# A nanobody against the strands and loops of a DUF1934 protein

A surface that mixes hydrophobic side chains, charged groups and exposed backbone poses a double problem: a binder must cover the nonpolar parts while leaving the polar ones a partner or access to water. The site studied here, on a DUF1934 domain-containing protein from Tumebacillus, was such a surface. All structures and binding outcomes were computed, and none came from measurement.

Target sequence: MEGKLKVAVRVRSQQRAKNGERMTFRTESEGMLYQKGDVLYISYREGEEQGLGQTLTTLRIEGRRVTLIRQGETVMKQSLVKGAEQTGTYKTPHGTFELVTRTSHLVVNMGAQGGTLDALYNLRLAGDKSRIELQVEVKPL

Starting nanobody: QLQLVESGGGLVQAGGSMRLSCAASRNIRDNIMGWHRQAPGKQRELVAKIYGEDTDYADSVKGRFTISRDNTKNTVYLQMNSLKVEDTAVYYCAAADMLSGAFYWGQGTQVTVSS

Predicted complex (target, then binder):
């Protein structure tokens, strides 16, 4: 189970606000890609530049299910399944929040040497809805 | 990255008022913003949080403290009224970023309430 591969992980996400404004986040990190059976894992770190609380982010890809797992000062677990509503959690120092996703588009072209993931989903938190476009690119280093 | 800088702390008499500000280095619309405090020898505790128009407060400050934000200025405020000696603490601004899942702390500002 030592088939870990160093990868570049590029994440682009866009949130559409209620007033039509778009907010875009882009990050690029070094991470690891590994496979256990039919499940792919991509892990990378976020939040390093402030020197406080680093978060390890893991994308777990199993068939048509993509699960985002975050561990650190936050603990988050959220799944994306095309055409489905999923309930997740987001634990923070501000408290624990229920996250509800409804995924309308999910295309996964990911293998042992990297690839891409594209998702379009609605996220609901505390009565607010956002539309999220997520693009992840994973390349061998 | 998101940087948070608190201001407005200092010395105030019991019964007085004080307003804390937290300037963010970028847009905070998609963040859950909050104020925490840590008194000497105690654990850091959540005082107030805001997301969109939804606010919540610790029981010890309800009716005395008000959290608000101005997204055009990327700023969060904590209005503290009817201050008590037990409100003495370092107050920290903090953000939970819903898109990235990252969490950010400010450096803190001291509030001292004298009797």
């Amino acid at each position: 189970m030592e088939g870990k591969l160093k990868v570049a992980v590029r994440v682009r996400s866009q949130q559409r606000a209620k007033n039509g404004e778009r907010m875009t986040f882009r990050t690029e990190s070094e991470g690891m890609l590994y496979q256990k059976g039919d499940v792919l894992y991509i892990s990378y770190r976020e939040g390093e530049e402030q020197g406080l609380g680093q978060t390890l982010t893991t994308l777990r890809i199993e068939g048509r299910r993509v699960t985002l797992i975050r561990q650190g000062e936050t603990v988050m677990k959220q799944s994306l399944v095309k055409g489905a509503e999923q309930t997740g959690t987001y634990k923070t120092p501000h408290g624990t929040f229920e996250l509800v996703t409804r995924t309308s588009h999910l295309v996964v072209n990911m293998g042992a040497q990297g690839g891409t993931l594209d998702a379009l989903y609605n996220l609901r938190l505390a009565g607010d809805k956002s539309r999220i476009e997520l693009q992840v690119e994973v390349k061998p280093l | 990255q998101l940087q948070l800088v608190e201001s407005g702390g200092g010395l105030v008499q019991a019964g007085g008022s004080m307003r804390l500000s937290c300037a963010a280095s970028r847009n905070i619309r998609d963040n859950i913003m909050g104020w925490h405090r840590q008194a000497p020898g105690k654990q850091r505790e959540l005082v107030a949080k805001i997301y969109g128009e939804d606010t919540d407060y610790a029981d010890s400050v309800k009716g005395r403290f008000t959290i608000s934000r101005d997204n055009t200025k990327n700023t969060v405020y904590l209005q503290m009224n009817s201050l008590k000696v037990e409100d003495t603490a370092v107050y920290y601004c903090a953000a939970a970023d819903m898109l990235s899942g990252a969490f950010y702390w400010g450096q803190g500002t001291q509030v001292t309430v004298s009797s």

Residues are numbered sequentially along each chain, not by an antibody scheme. Each variant was compared with the reference, the best design up to that point.

## 1. F103I

The CDR3 swap F103I came out far behind the starting design in the prediction. The binder's Phe103 had rested against target Thr74, Thr92, Pro93 and His94. With isoleucine, the nanobody could not be placed reliably. Branching close to the backbone may have suited this position poorly, and the swap was dropped.

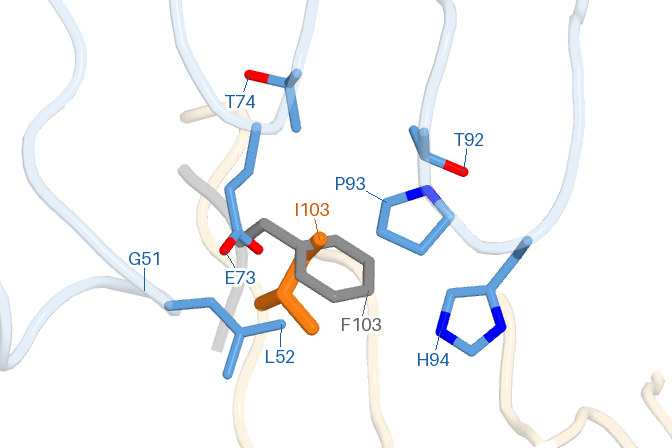
F103I, with the old side chain gray, the new one orange, and target residues including Thr74, Thr92, Pro93 and His94 blue. These views use one predicted model apiece and draw its polar contacts as dashes; the text goes by what most predictions agree on, which may be fewer bonds.

## 2. A94Q

With A94Q, also in CDR3, computed binding went down sharply. The binder's Ala94 had formed a backbone hydrogen bond to target His94, whereas the variant had no dependable binding geometry. So close an approach probably left little room for glutamine. Alanine stayed.

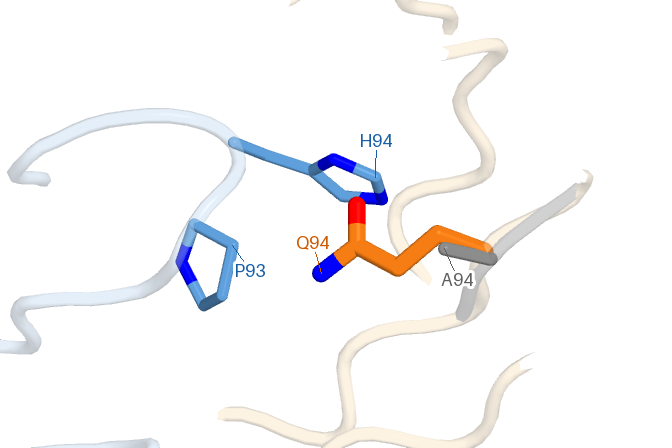
A94Q laid onto the earlier design's pose, beside target Pro93 and His94.

## 3. M33Y and Y104H

Pairing M33Y in CDR1 with Y104H in CDR3 left predicted binding about level. Binder residue 33 only grazed target His94, whether methionine or tyrosine. The binder's Tyr104 had leaned on target Gln50, while histidine merely brushed target Leu52. Other contacts shifted without net benefit, and neither swap was kept.

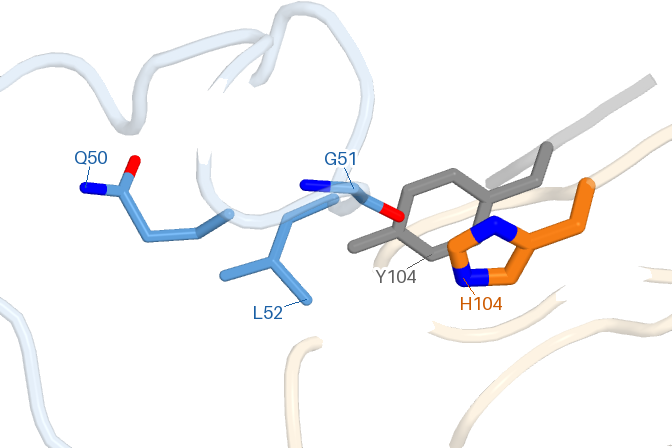
Y104H near target Gln50, Gly51 and Leu52.

## 4. M98F

M98F in CDR3 produced a far better predicted binder. The binder's Met98 had touched target Tyr90 and Leu125. Phenylalanine kept both, reached the target's Met76, Leu99 and Leu123, and made a backbone hydrogen bond to target Arg70. The broad, rigid ring apparently filled this hydrophobic hollow more completely than flexible methionine had. This variant became the reference.

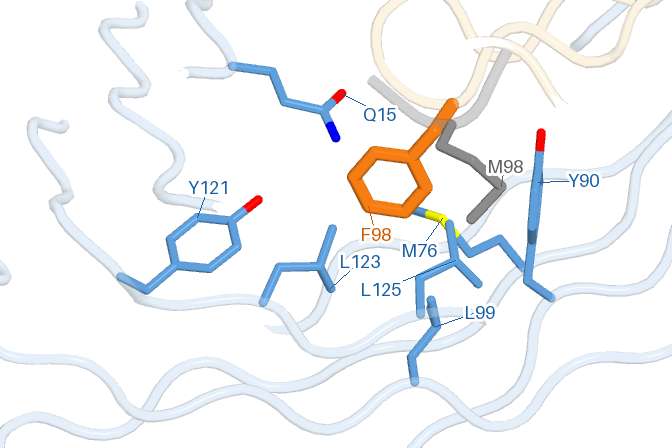
M98F among target Met76, Tyr90, Leu99, Leu123 and Leu125.

## 5. S100K

S100K in CDR3 ranked worse than the new reference and was set aside. Both serine and lysine lay against target Phe25, but the binder's Ala96 lost contact with target Thr92, and the binder's Leu99 with target Met23. The long, charged side chain may have disturbed its own loop without finding a compensating partner.

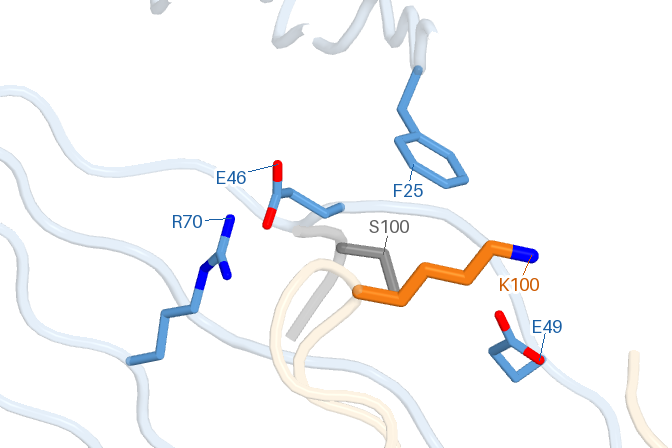
S100K beside target Phe25, Glu46, Glu49 and Arg70.

## 6. R26Q

Computed binding hardly moved with the CDR1 swap R26Q. The binder's Arg26 had only skimmed target Met23, and glutamine found no lasting contact, although its neighbour Asn27 gained a hydrogen bond to target Glu21. The positive charge seemed to contribute little here, and the reference stood.

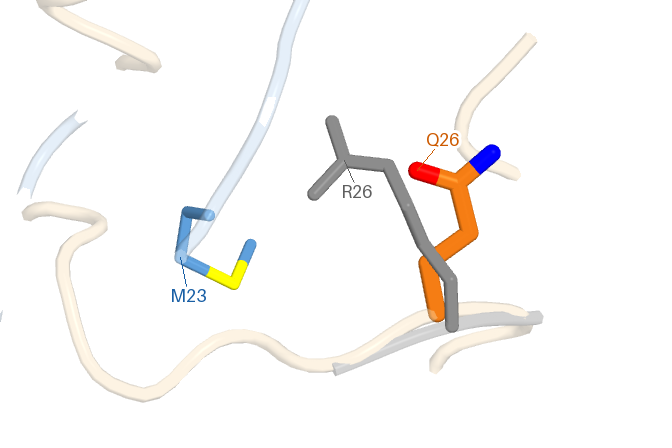
R26Q near target Met23.

## 7. R26F and Y51W

The variant combining R26F in CDR1 and Y51W in CDR2 ranked far worse and was discarded. In the reference, the binder's Arg26 made glancing contact with target Met23, while its Tyr51 covered target Leu125, Ala126 and Asp128. The variant yielded no trustworthy arrangement of the complex, so the loss could not be traced to either swap.

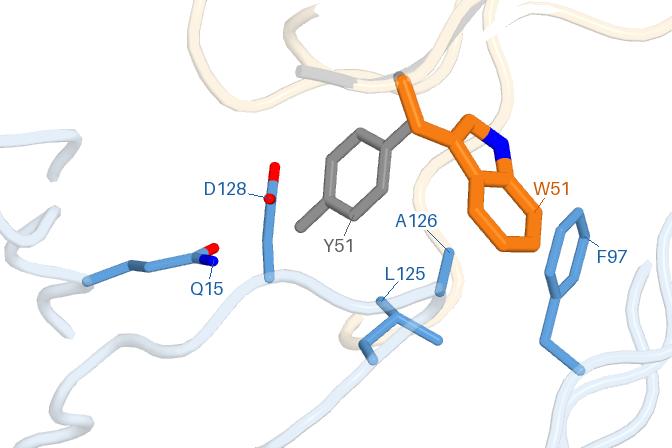
Y51W laid onto the earlier design's pose, near target Phe97, Leu125, Ala126 and Asp128.

## 8. R29N and F103N

Together, R29N in CDR1 and F103N in CDR3 came out ahead in the prediction. At binder position 29, a salt bridge and packing with target Glu21 gave way to a hydrogen bond. The binder's Asn103 gave up the ring's contacts with target Thr92 and His94, stayed against Glu73 and Pro93, and hydrogen-bonded to Thr74. The binder's Phe98 also gained a backbone hydrogen bond to target Tyr90.

A small amide may have suited the polar loop around target Thr74, but neither swap was tested alone. Both entered the reference.

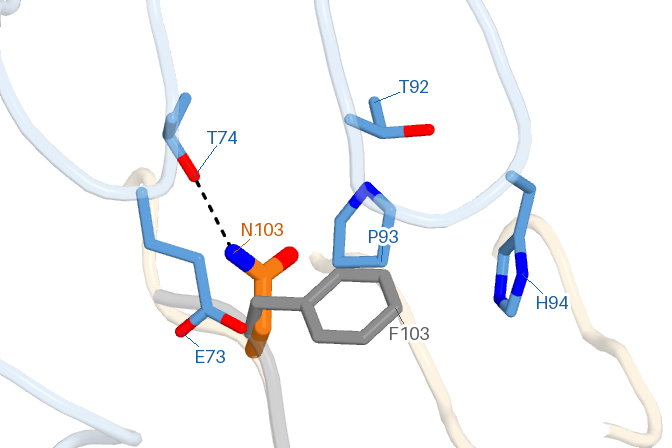
F103N among target Glu73, Thr74, Thr92, Pro93 and His94.

## 9. S100E

S100E lowered computed binding. Glutamate still touched target Phe25, but the backbone hydrogen bonds from binder residues 99 and 100 to target Arg70 disappeared, as did the bond from the binder's Asn103 to target Thr74. Since lysine had also ranked worse, length or charge itself was a likelier cause than the sign of the charge. Serine was retained.

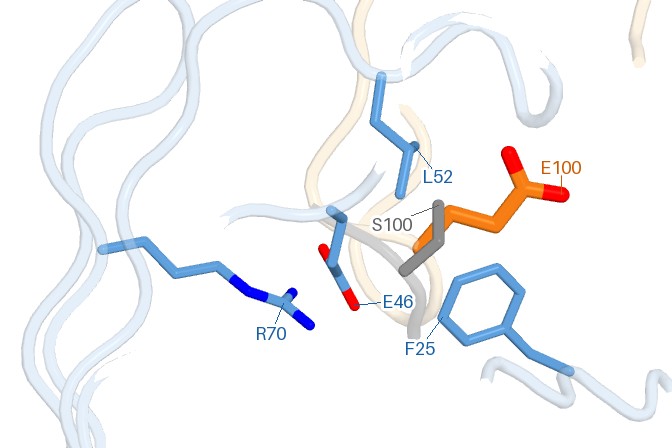
S100E beside target Phe25, Glu46, Leu52 and Arg70.

## 10. Y51L

Y51L ranked about even with the reference and was not adopted. The binder's tyrosine had contacted target Leu125 and Ala126, whereas leucine met Leu125 and Asp128. Farther away, the binder's Trp105 lost its hydrogen bond to target Glu73. An aromatic ring appeared dispensable at this CDR2 position.

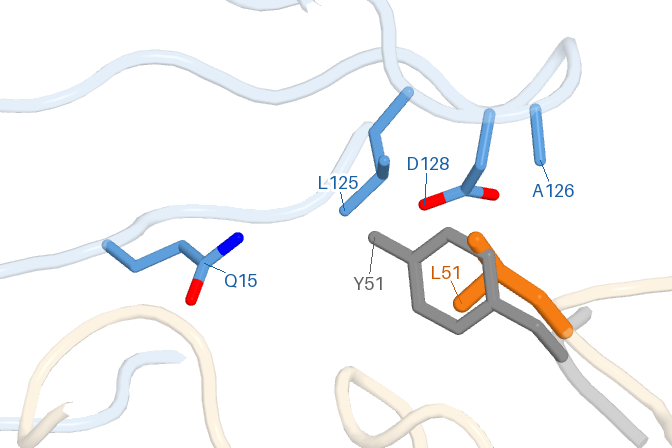
Y51L near target Gln15, Leu125, Ala126 and Asp128.

## 11. D54E

The CDR2 swap D54E was expected neither to help nor to hurt. The binder's Asp54 had scarcely reached target Ala126, and glutamate, longer by one methylene, settled against target Gly127. Meanwhile the binder's Asn103 and Trp105 lost interactions with target Glu73. The reference remained unchanged.

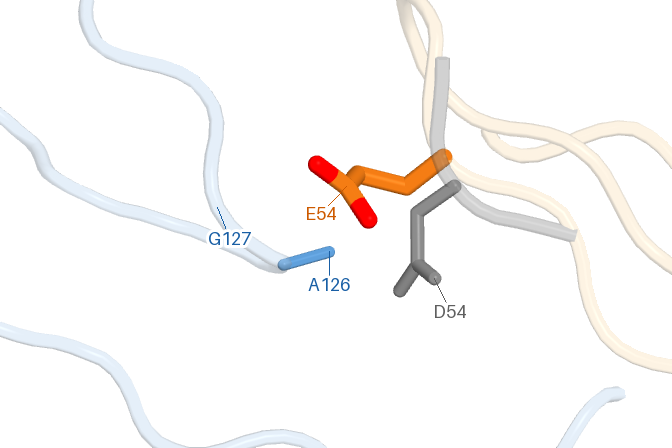
D54E beside target Ala126 and Gly127.

## 12. D30F

Computed binding went up with D30F in CDR1. The binder's Asp30 had contacted target Gln15 and Met23. Phenylalanine preserved those contacts and spread across target Arg16, Ala17, Glu21 and Arg22. Even polar residues offer backbone and methylene groups for packing, and a flat ring probably covered these strands better than a short carboxylate could. The swap was carried forward.

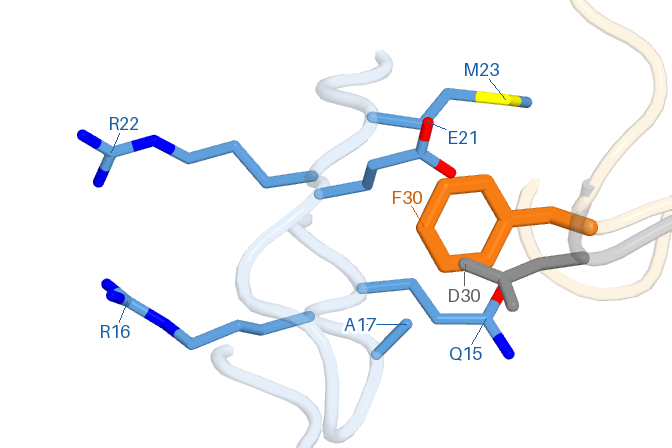
D30F with target Gln15, Arg16, Ala17, Glu21, Arg22 and Met23.

## 13. L99Y

L99Y in CDR3 made a far poorer predicted binder. The binder's Leu99 had nestled among target Ser13, Gln14, Gln15, Phe25 and Ile132. Tyrosine reached target Leu123 and hydrogen-bonded to Ser130, but left Ser13, Gln14 and Phe25. The binder's Phe98 also lost touch with target Ile132. The new hydrogen bond apparently could not repay the altered packing, so leucine stayed.

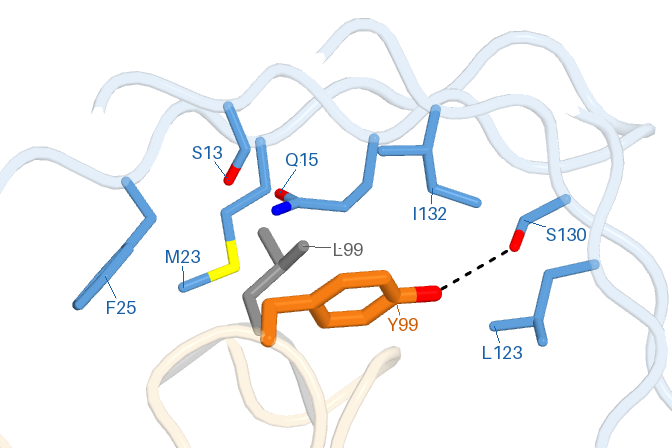
L99Y among target Ser13, Gln15, Phe25, Leu123, Ser130 and Ile132.

## 14. A96W

The CDR3 swap A96W fell far behind in the prediction. The binder's Ala96 had sat against target Thr92, and tryptophan added contact with target Tyr90. However, the binder's Phe98 lost both its packing and its backbone hydrogen bond with Tyr90, and the binder's Gly34 lost its backbone bond to target His94. The bulky indole seemed to crowd out more useful interactions, and it was not kept.

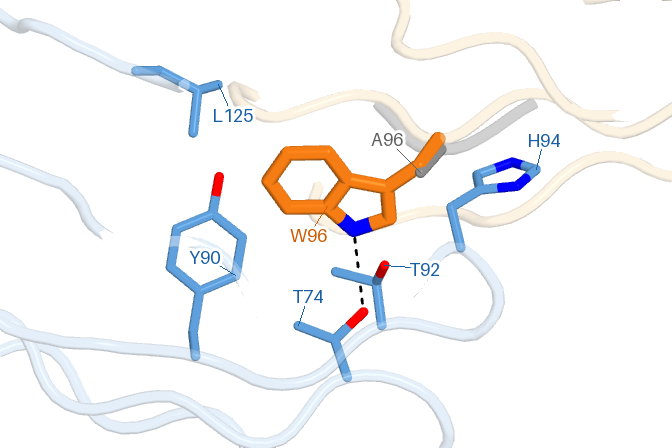
A96W near target Thr74, Tyr90, Thr92 and His94.

## 15. Y51Q

With Y51Q, predicted binding was essentially unchanged. The binder's Tyr51 had touched target Leu125, Ala126 and Asp128, of which glutamine retained only Ala126. As with leucine, this suggested that the tyrosine's particular contacts mattered little. The reference kept Tyr51.

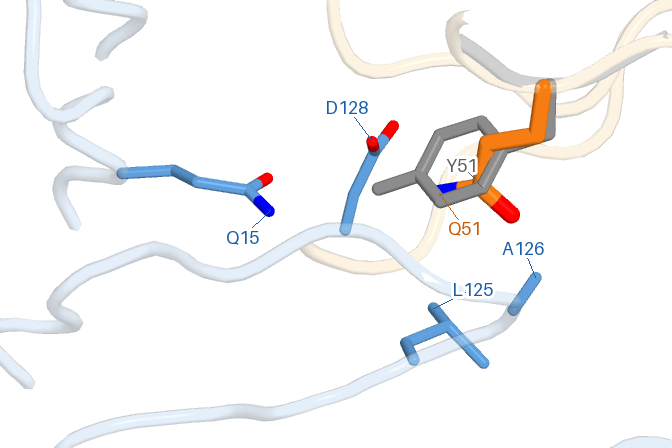
Y51Q near target Gln15, Leu125, Ala126 and Asp128.

## The final design and what the target asks of a binder

The best design of the series carried R29N, D30F, M98F and F103N. It ranked far better than the start, and its interface was predicted with confidence.

Final sequence: QLQLVESGGGLVQAGGSMRLSCAASRNINFNIMGWHRQAPGKQRELVAKIYGEDTDYADSVKGRFTISRDNTKNTVYLQMNSLKVEDTAVYYCAAADFLSGANYWGQGTQVTVSS

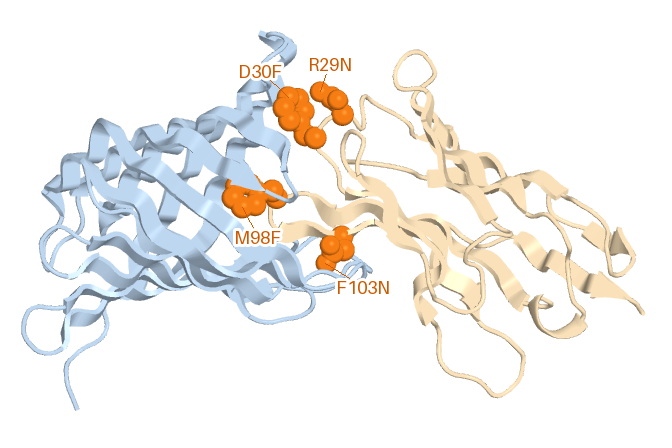
The final complex, with the target pale blue, the binder pale orange, and side chains that differ from the start as orange spheres.

The predictions favored a closely fitted hydrophobic centre in the binder's CDR3: phenylalanine at 98, in the hollow lined by target Met76, Tyr90, Leu99, Leu123 and Leu125, and leucine at binder position 99, against target Phe25 and Ile132. Small residues were preferred nearby, with alanine at binder positions 94 and 96 and serine at 100. The target's His94 was enclosed by the binder's Ile32, Gly34, His36, Leu46, Lys49 and Ala94, although only the last was varied.

Beyond that centre, the predictions favored phenylalanine at binder position 30 and asparagines at 29 and 103, assessed as a pair. Binder positions 26, 33, 51, 54 and 104 tolerated some change without gain.

The modelled results argued against bulk at binder positions 94 and 96, tyrosine at 99, long charged side chains at 100, isoleucine at 103, and Phe26 combined with Trp51. Added bulk was favored where it covered more of the target while leaving the surrounding packing and backbone hydrogen bonds largely intact.